Mutating a minibinder against a phage head-tail joining protein

An arginine on a strand stood out at this site, its long, positively charged side chain lying among lysines, tyrosines and a second arginine near the start of the chain. It belonged to the target, a phage head-tail joining protein from Bacillota, and it faced a helical minibinder of 79 residues. All structures and outcomes here were computed rather than measured, with each effect resting on how a predicted interface was rated.

Target sequence: MRYRNKLELYGSSLVENELGELSKDFGKIKDVYCEIIPSHGGVKSIGGTEVEESFTMQRIFIRKKSIKEPKIDMYFKDSLGCKYEVLDFFPNYKNNAEWEFRTRINYE

Starting binder sequence: SLFFRLAIPRIQQTIDFLRRAVENRVLSDAIERRFDSAKRTIDVYAQRVKDDDLMERFHDQHDELEELQQLFRRLRRNQ

Folding the sequences together gives this model.
């Protein structure tokens, strides 16, 4: 996989205070190279009638070297400012050197 | 291909310089601009290189720069 996309990774990081104590701070962690494979929107049932909801799931493949400790509270942001909210993540069994993140684009 | 192969050690020299700057607490705007410039160079090379092994090495160098820059920013924030 060529990892042709670059996204900003946001999440918690440890910040050391003047006393040597560590605390968590949430913000941009780093830029990551990745491959983004879009999925079609979902279907939502309301009152027994299926309603197609505009929902774009993006599968994001990232080298494990680039993210050592993936977490569910992370999100990604592209150069246009679109946020990719992490729904789940797991190791890609076809390529053990990468994570697969399943994300939803969060429109404000 | 030879251009990109020779670029790896040149970029590594820049990474090594930036690591020493962080280790010595030289936390200036000039150093941050060097981080940004090095990452832009890698972005250009990684997009153009055809050899997958060289592309992977550029991505490794980019990750190394990201880790160093995170440390740089953390140290600046703490003074």
């Amino acid at each position: 996989m060529r990892y042709r996309n670059k996204l900003e990774l946001y999440g918690s990081s440890l910040v050391e205070n003047e006393l040597g104590e560590l605390s968590k701070d949430f913000g941009k962690i780093k830029d990551v190279y990745c491959e983004i494979i879009p999925s079609h929107g979902g279907v939502k049932s309301i009152g027994g009638t299926e309603v197609e909801e505009s929902f774009t799931m993006q599968r994001i493949f990232i080298r494990k070297k680039s993210i050592k400790e993936p977490k569910i509270d992370m999100y990604f942001k592209d150069s246009l400012g679109c946020k990719y909210e992490v729904l789940d993540f797991f190791p890609n069994y076809k390529n053990n050197a990468e994570w697969e993140f399943r994300t939803r684009i969060n429109y404000e | 291909s030879l251009f990109f192969r020779l670029a790896i050690p040149r970029i590594q020299q820049t990474i090594d310089f930036l690591r020493r700057a962080v280790e010595n607490r030289v936390l200036s705007d000039a150093i941050e601009r060097r981080f940004d410039s090095a990452k832009r160079t890698i972005d250009v090379y990684a997009q153009r290189v055809k050899d997958d092994d060289l592309m992977e090495r550029f991505h490794d160098q980019h990750d190394e720069l990201e880790e160093l820059q995170q440390l740089f920013r953390r140290l600046r924030r703490n003074q």

That arginine was the target's Arg63. The binder met the site mostly with its third helix, helped by the second helix and the loop between them. Each trial mutated the best design so far, called the incumbent, and was compared with it.

The first trial changed binder aspartate 43 to leucine, glutamate 56 to tyrosine and arginine 77 to alanine. Asp43, on the second helix, had touched the target's Lys6 and Tyr33, while Glu56 and Arg77, on the third, had paired with its Arg63 and Asp25. The variant's predicted engagement with the target faded, and no reliable bound arrangement emerged. Removing charged partners plausibly hurt, but no single mutation could be blamed.

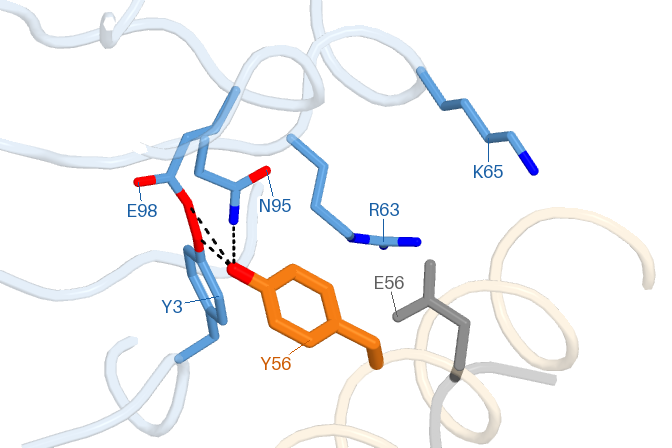
Glutamate 56 to tyrosine near the target's Tyr3, Arg63 and Lys65, with the old side chain gray, the new one orange and target residues blue. Dashes in these pictures mark polar contacts in a single prediction; the text follows the consensus of the predictions, so the two can differ.

The next trial changed aspartate 63 to serine on the binder's third helix. The aspartate had formed salt bridges with the target's Lys30 and Arg63 and a hydrogen bond with its Ser66. The serine binder was predicted to underperform the incumbent, and its position on the target was uncertain. A short, neutral side chain probably could not replace a carboxylate held between positive charges.

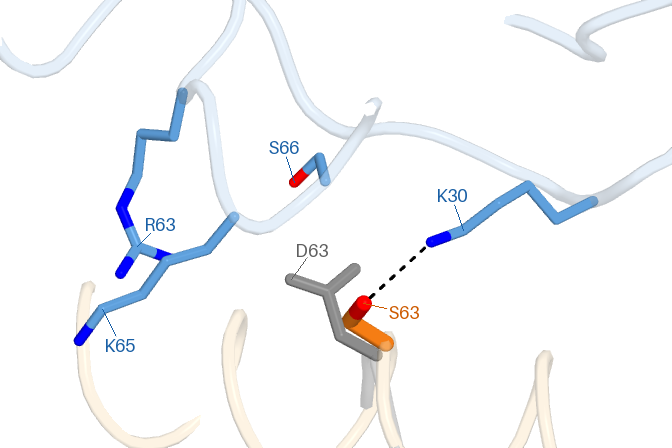
Aspartate 63 to serine, with the target's Lys30, Arg63, Lys65 and Ser66.

Further along that helix, glutamine 70 to tyrosine replaced a side chain that had hydrogen-bonded to the backbone of the target's Ile29. The model suggested that this left affinity far higher than before, and the variant became the incumbent. Tyr70 packed against Ile29 and hydrogen-bonded to the target's Ser13, while the binder's His59 settled against Arg63. The broad ring probably covered nonpolar surface that glutamine had left exposed.

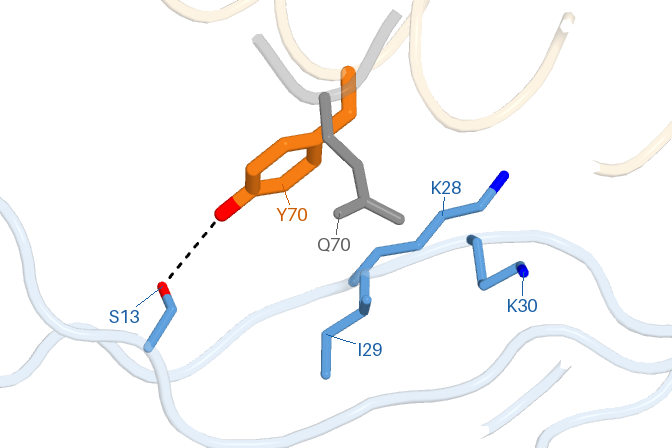
Glutamine 70 to tyrosine, with the target's Ser13, Lys28, Ile29 and Lys30.

Histidine 59 to tyrosine altered a third-helix residue nestled against the target's Tyr3, Tyr33 and Arg63. Predicted binding improved, and the mutation was carried forward. Tyr59 kept that packing and a backbone hydrogen bond with Arg63, and added a hydrogen bond to the backbone of the target's Tyr3. Its longer reach apparently outweighed losses elsewhere, as binder Asp43 stopped packing on Lys6 and Asp52 lost its salt bridge with Arg2.

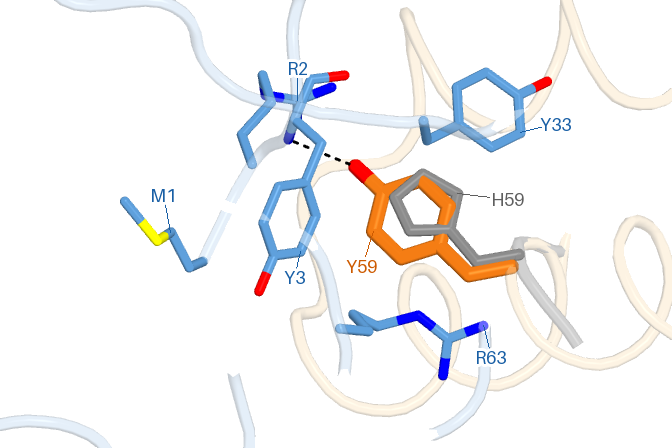
Histidine 59 to tyrosine, with the target's Arg2, Tyr3, Tyr33 and Arg63.

Arginine 77 to lysine came next, near the binder's C-terminus, where the arginine now only grazed the target's Asp25. The variant's computed affinity roughly matched that of the incumbent, which stayed. Lysine did form a salt bridge with Asp25, but an ion pair at the rim of an interface competes with water and may be worth little.

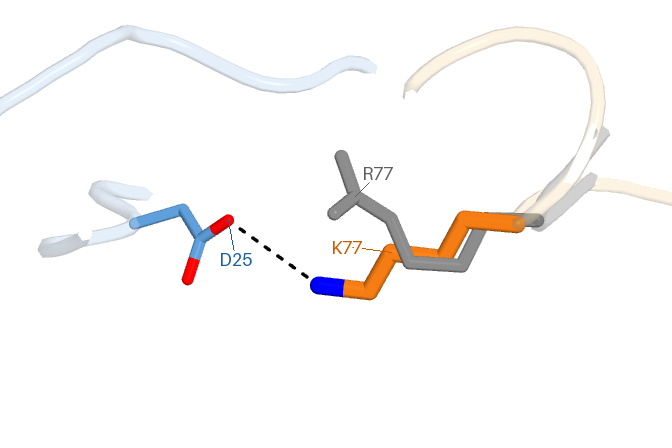
Arginine 77 to lysine, with the target's Asp25.

Phenylalanine 3 to tyrosine lay on the binder's first helix, where the old ring had no lasting contact with the target. When it was modeled, the complex was essentially unaffected, and the mutation was set aside. The tyrosine also stayed clear of the target, so its hydroxyl presumably had nothing to contribute there.

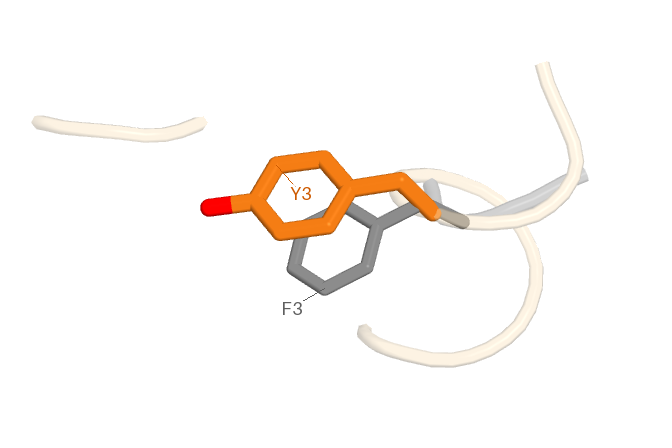
Phenylalanine 3 to tyrosine, with no target residue close enough to be drawn.

Back on the third helix, histidine 62 to asparagine replaced a ring that had rested on the target's Asp31 and Tyr33. This variant's predicted engagement weakened, and it was dropped. Asparagine still reached Tyr33 but no longer packed against Asp31, suggesting that the smaller amide covered too little of the strand.

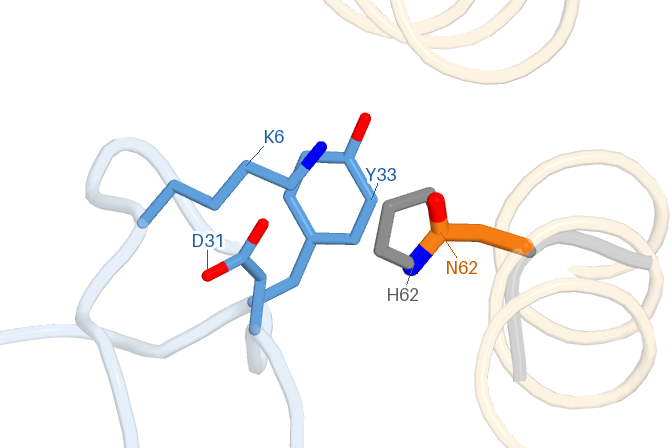
Histidine 62 to asparagine, with the target's Lys6, Asp31 and Tyr33.

Tyrosine 59 to aspartate put a negative charge where the binder's ring had met the target's Tyr3, Tyr33 and Arg63. This binder was predicted to fall far short of the incumbent. Asp59 formed a salt bridge with Arg63 and still touched Tyr33, but lost Tyr3, and the binder shifted. Its second helix gained contacts, while Lys39, Met55 and Tyr70 lost their links to the target's Asp31, Arg2 and Ser13, respectively. Filling this space with a ring seemed to matter more than matching the nearby charge.

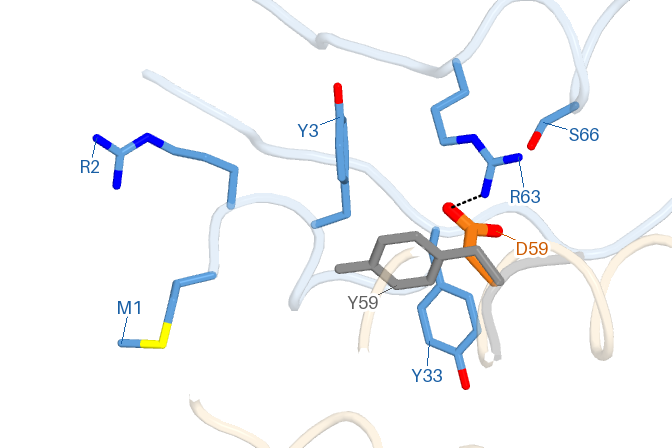
Tyrosine 59 to aspartate, with the target's Arg2, Tyr3, Tyr33 and Arg63.

The following trial combined aspartate 43 to methionine, glutamate 66 to aspartate and tyrosine 70 to phenylalanine. Asp43 had bonded to the target's Lys6 and Tyr33, and Tyr70 had met its Ser13 and Ile29. Glu66 had packed on its Lys30 and Asp31, hydrogen-bonding to the latter's backbone despite their like charges. The model put affinity far lower than before and could not place the binder with confidence. Lost polar groups and a shorter reach may all have contributed, though their effects were not separated.

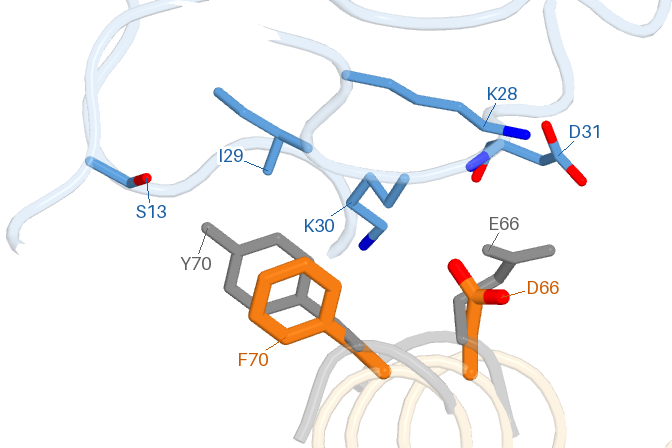
Glutamate 66 to aspartate and tyrosine 70 to phenylalanine, with the target's Ser13, Ile29, Lys30 and Asp31.

Glutamate 67 to isoleucine changed a third-helix residue that had only brushed the target's Lys68. Predicted binding was reduced, and the incumbent stayed. Isoleucine found no stable partner. The contacts explained little here, although an acid may have helped through longer-range attraction to this lysine-rich surface.

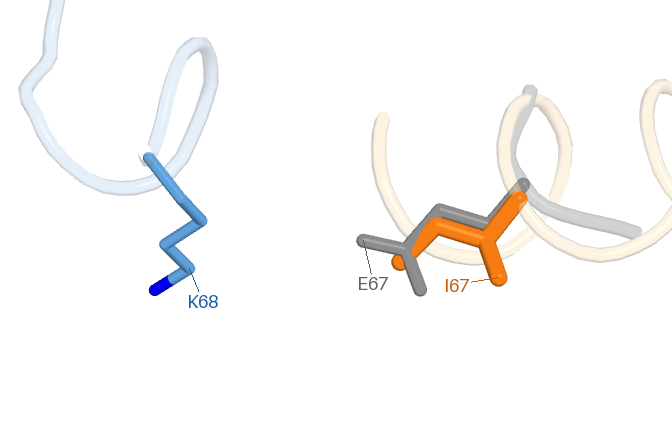
Glutamate 67 to isoleucine, with the target's Lys68.

Phenylalanine 3 to tyrosine was then combined with methionine 55 to leucine and glutamate 67 to aspartate. Binder Phe3 had been away from the interface, Met55 had lain against the target's Arg2 from the start of the third helix, and Glu67 had skimmed its Lys68. Computed affinity increased, and all three mutations entered the incumbent. Leu55 kept the packing on Arg2 and Asp67 formed a salt bridge with the target's Lys30, though binder Lys39 lost its pairing with Asp31. Since the position 3 change had been neutral alone, the gain probably came from position 55, position 67 or both.

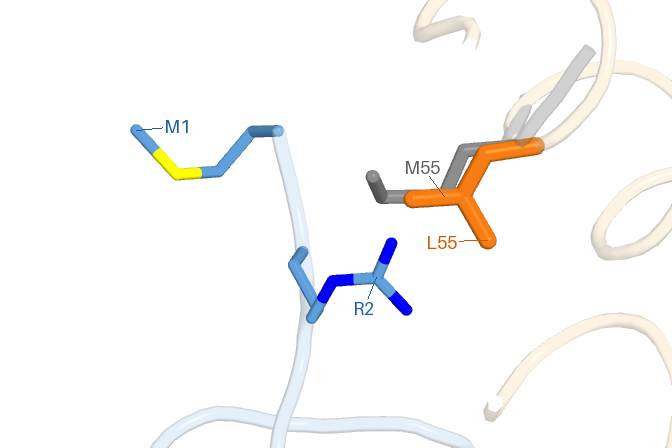
Methionine 55 to leucine, with the target's Met1 and Arg2.

Another trial changed aspartate 52 to proline, glutamate 56 to aspartate and aspartate 60 to serine, all on the third helix. Asp52 had no steady partner by now, Glu56 had paired with the target's Arg63, and Asp60 with its Arg63 and Lys65. In the model, the complex was strongly destabilized. Asp56 paired with both basic residues, Ser60 hydrogen-bonded to Arg63, and Pro52 made no lasting contact. Despite some new hydrogen bonds elsewhere, the backbone bonds from binder Ala46 to Arg2 and Tyr59 to Arg63 disappeared. Lost charge or a backbone constrained by proline could have been responsible.

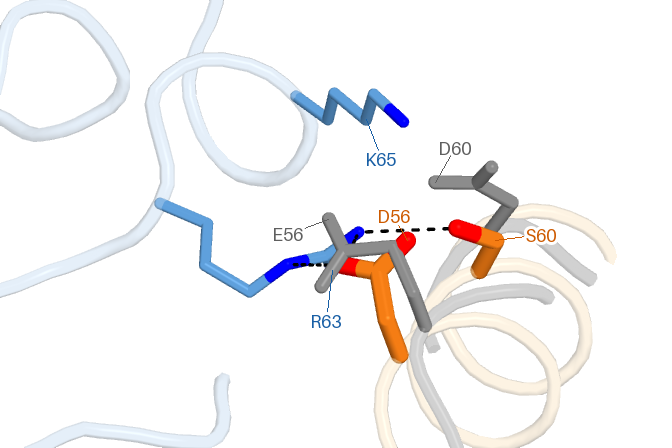
Glutamate 56 to aspartate and aspartate 60 to serine, with the target's Arg63 and Lys65.

Valine 49 to alanine, leucine 55 to alanine and tyrosine 70 to alanine were tried together. Val49, in the binder's loop, had shared a backbone hydrogen bond with the target's Arg2, Leu55 had packed on that arginine, and Tyr70 had met its Ser13 and Ile29. Predicted engagement fell sharply. Binder positions 46, 49 and 55 all let go of Arg2, and Ala70 scarcely reached Ile29. Trimming these side chains probably loosened both ends of the interface at once.

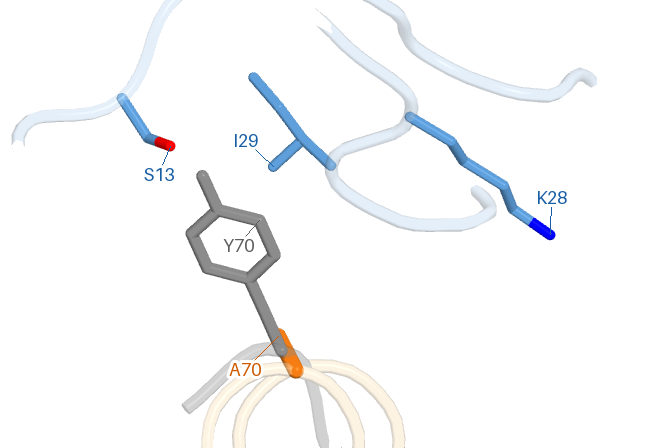
Tyrosine 70 to alanine, with the target's Ser13, Lys28 and Ile29.

Arginine 77 to methionine removed a binder charge that, in this incumbent, had paired with the target's Asp25. The methionine binder was predicted to match the incumbent and was not adopted. Met77 made no steady contact. Together with the lysine result, this suggested that the outlying salt bridge added little.

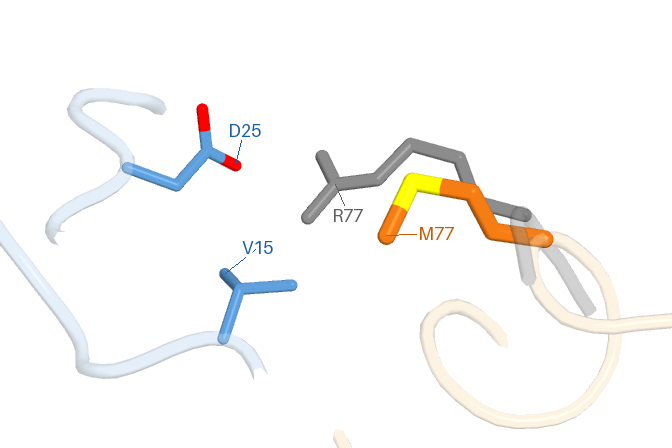
Arginine 77 to methionine, with the target's Val15 and Asp25.

Tyrosine 70 to tryptophan enlarged the binder ring that had packed on the target's Ile29 and hydrogen-bonded to its Ser13. The model left affinity about where it was, so tyrosine stayed. Tryptophan packed against both residues without the hydrogen bond, implying that broad aromatic coverage could serve as well as that particular bond.

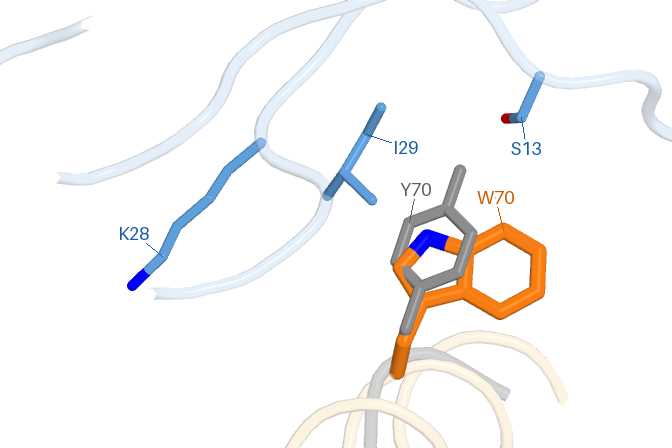
Tyrosine 70 to tryptophan, with the target's Ser13, Lys28 and Ile29.

Glutamate 56 to glutamine neutralized a binder side chain that had formed a salt bridge with the target's Arg63. Predicted binding was essentially unchanged, and glutamate was retained. Gln56 hydrogen-bonded to Arg63 and to the backbone of the target's Met1, which binder Asp52 now also reached. These bonds may have offset the missing charge.

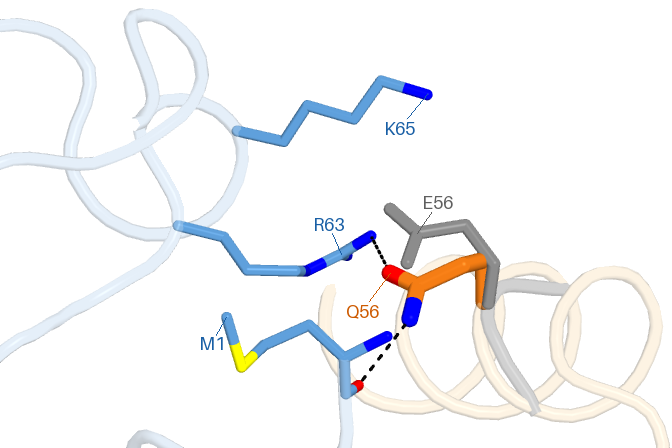
Glutamate 56 to glutamine, with the target's Met1, Arg63 and Lys65.

Leucine 55 to methionine, tyrosine 59 to histidine and aspartate 67 to glutamate restored starting residues on the third helix. Leu55 had touched the target's Arg2, Tyr59 its Tyr3, Tyr33 and Arg63, and Asp67 its Lys30. Computed affinity decreased greatly relative to the incumbent. Met55 still packed on Arg2, but His59 lacked the hydrogen bond to Tyr3 and the packing on Arg63, and Glu67 paired with Lys68 instead of Lys30. Binder Ala46 also lost its bond to Arg2. The drop was consistent with undoing earlier gains together.

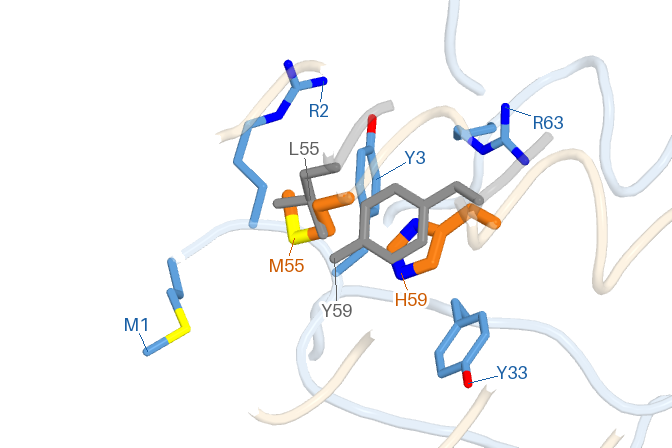
Tyrosine 59 to histidine and leucine 55 to methionine, with the target's Arg2, Tyr3, Tyr33 and Arg63.

The best design overall therefore carried phenylalanine 3 to tyrosine, methionine 55 to leucine, histidine 59 to tyrosine, glutamate 67 to aspartate and glutamine 70 to tyrosine. It was predicted to bind far better than the starting design, with a confidently modeled interface.

Final binder sequence: SLYFRLAIPRIQQTIDFLRRAVENRVLSDAIERRFDSAKRTIDVYAQRVKDDDLLERFYDQHDELEDLQYLFRRLRRNQ

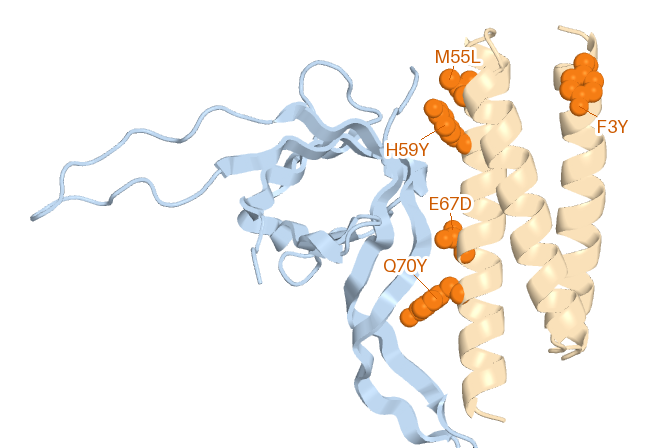
The final complex, with the target pale blue, the binder pale orange and side chains that differ from the start as orange spheres.

For this target, the predictions favored aromatic anchors flanked by acids on the binder's third helix. Position 59 did best with tyrosine against the target's Tyr3, Tyr33 and Arg63, and position 70 with tyrosine or tryptophan over its Ile29. Binder His62 was preferred to a smaller amide, and Asp63, between the target's Lys30 and Arg63, to serine. Binder Asp43, Val49, Leu55, Asp60, Glu66 and Asp67 also looked worth keeping, although that evidence came from combined mutations. Position 56 accepted glutamine, and positions 3 and 77 were indifferent to the substitutions tried alone. The predictions argued against shrinking the anchors, putting isoleucine at position 67, or trading the ring at position 59 for a salt bridge.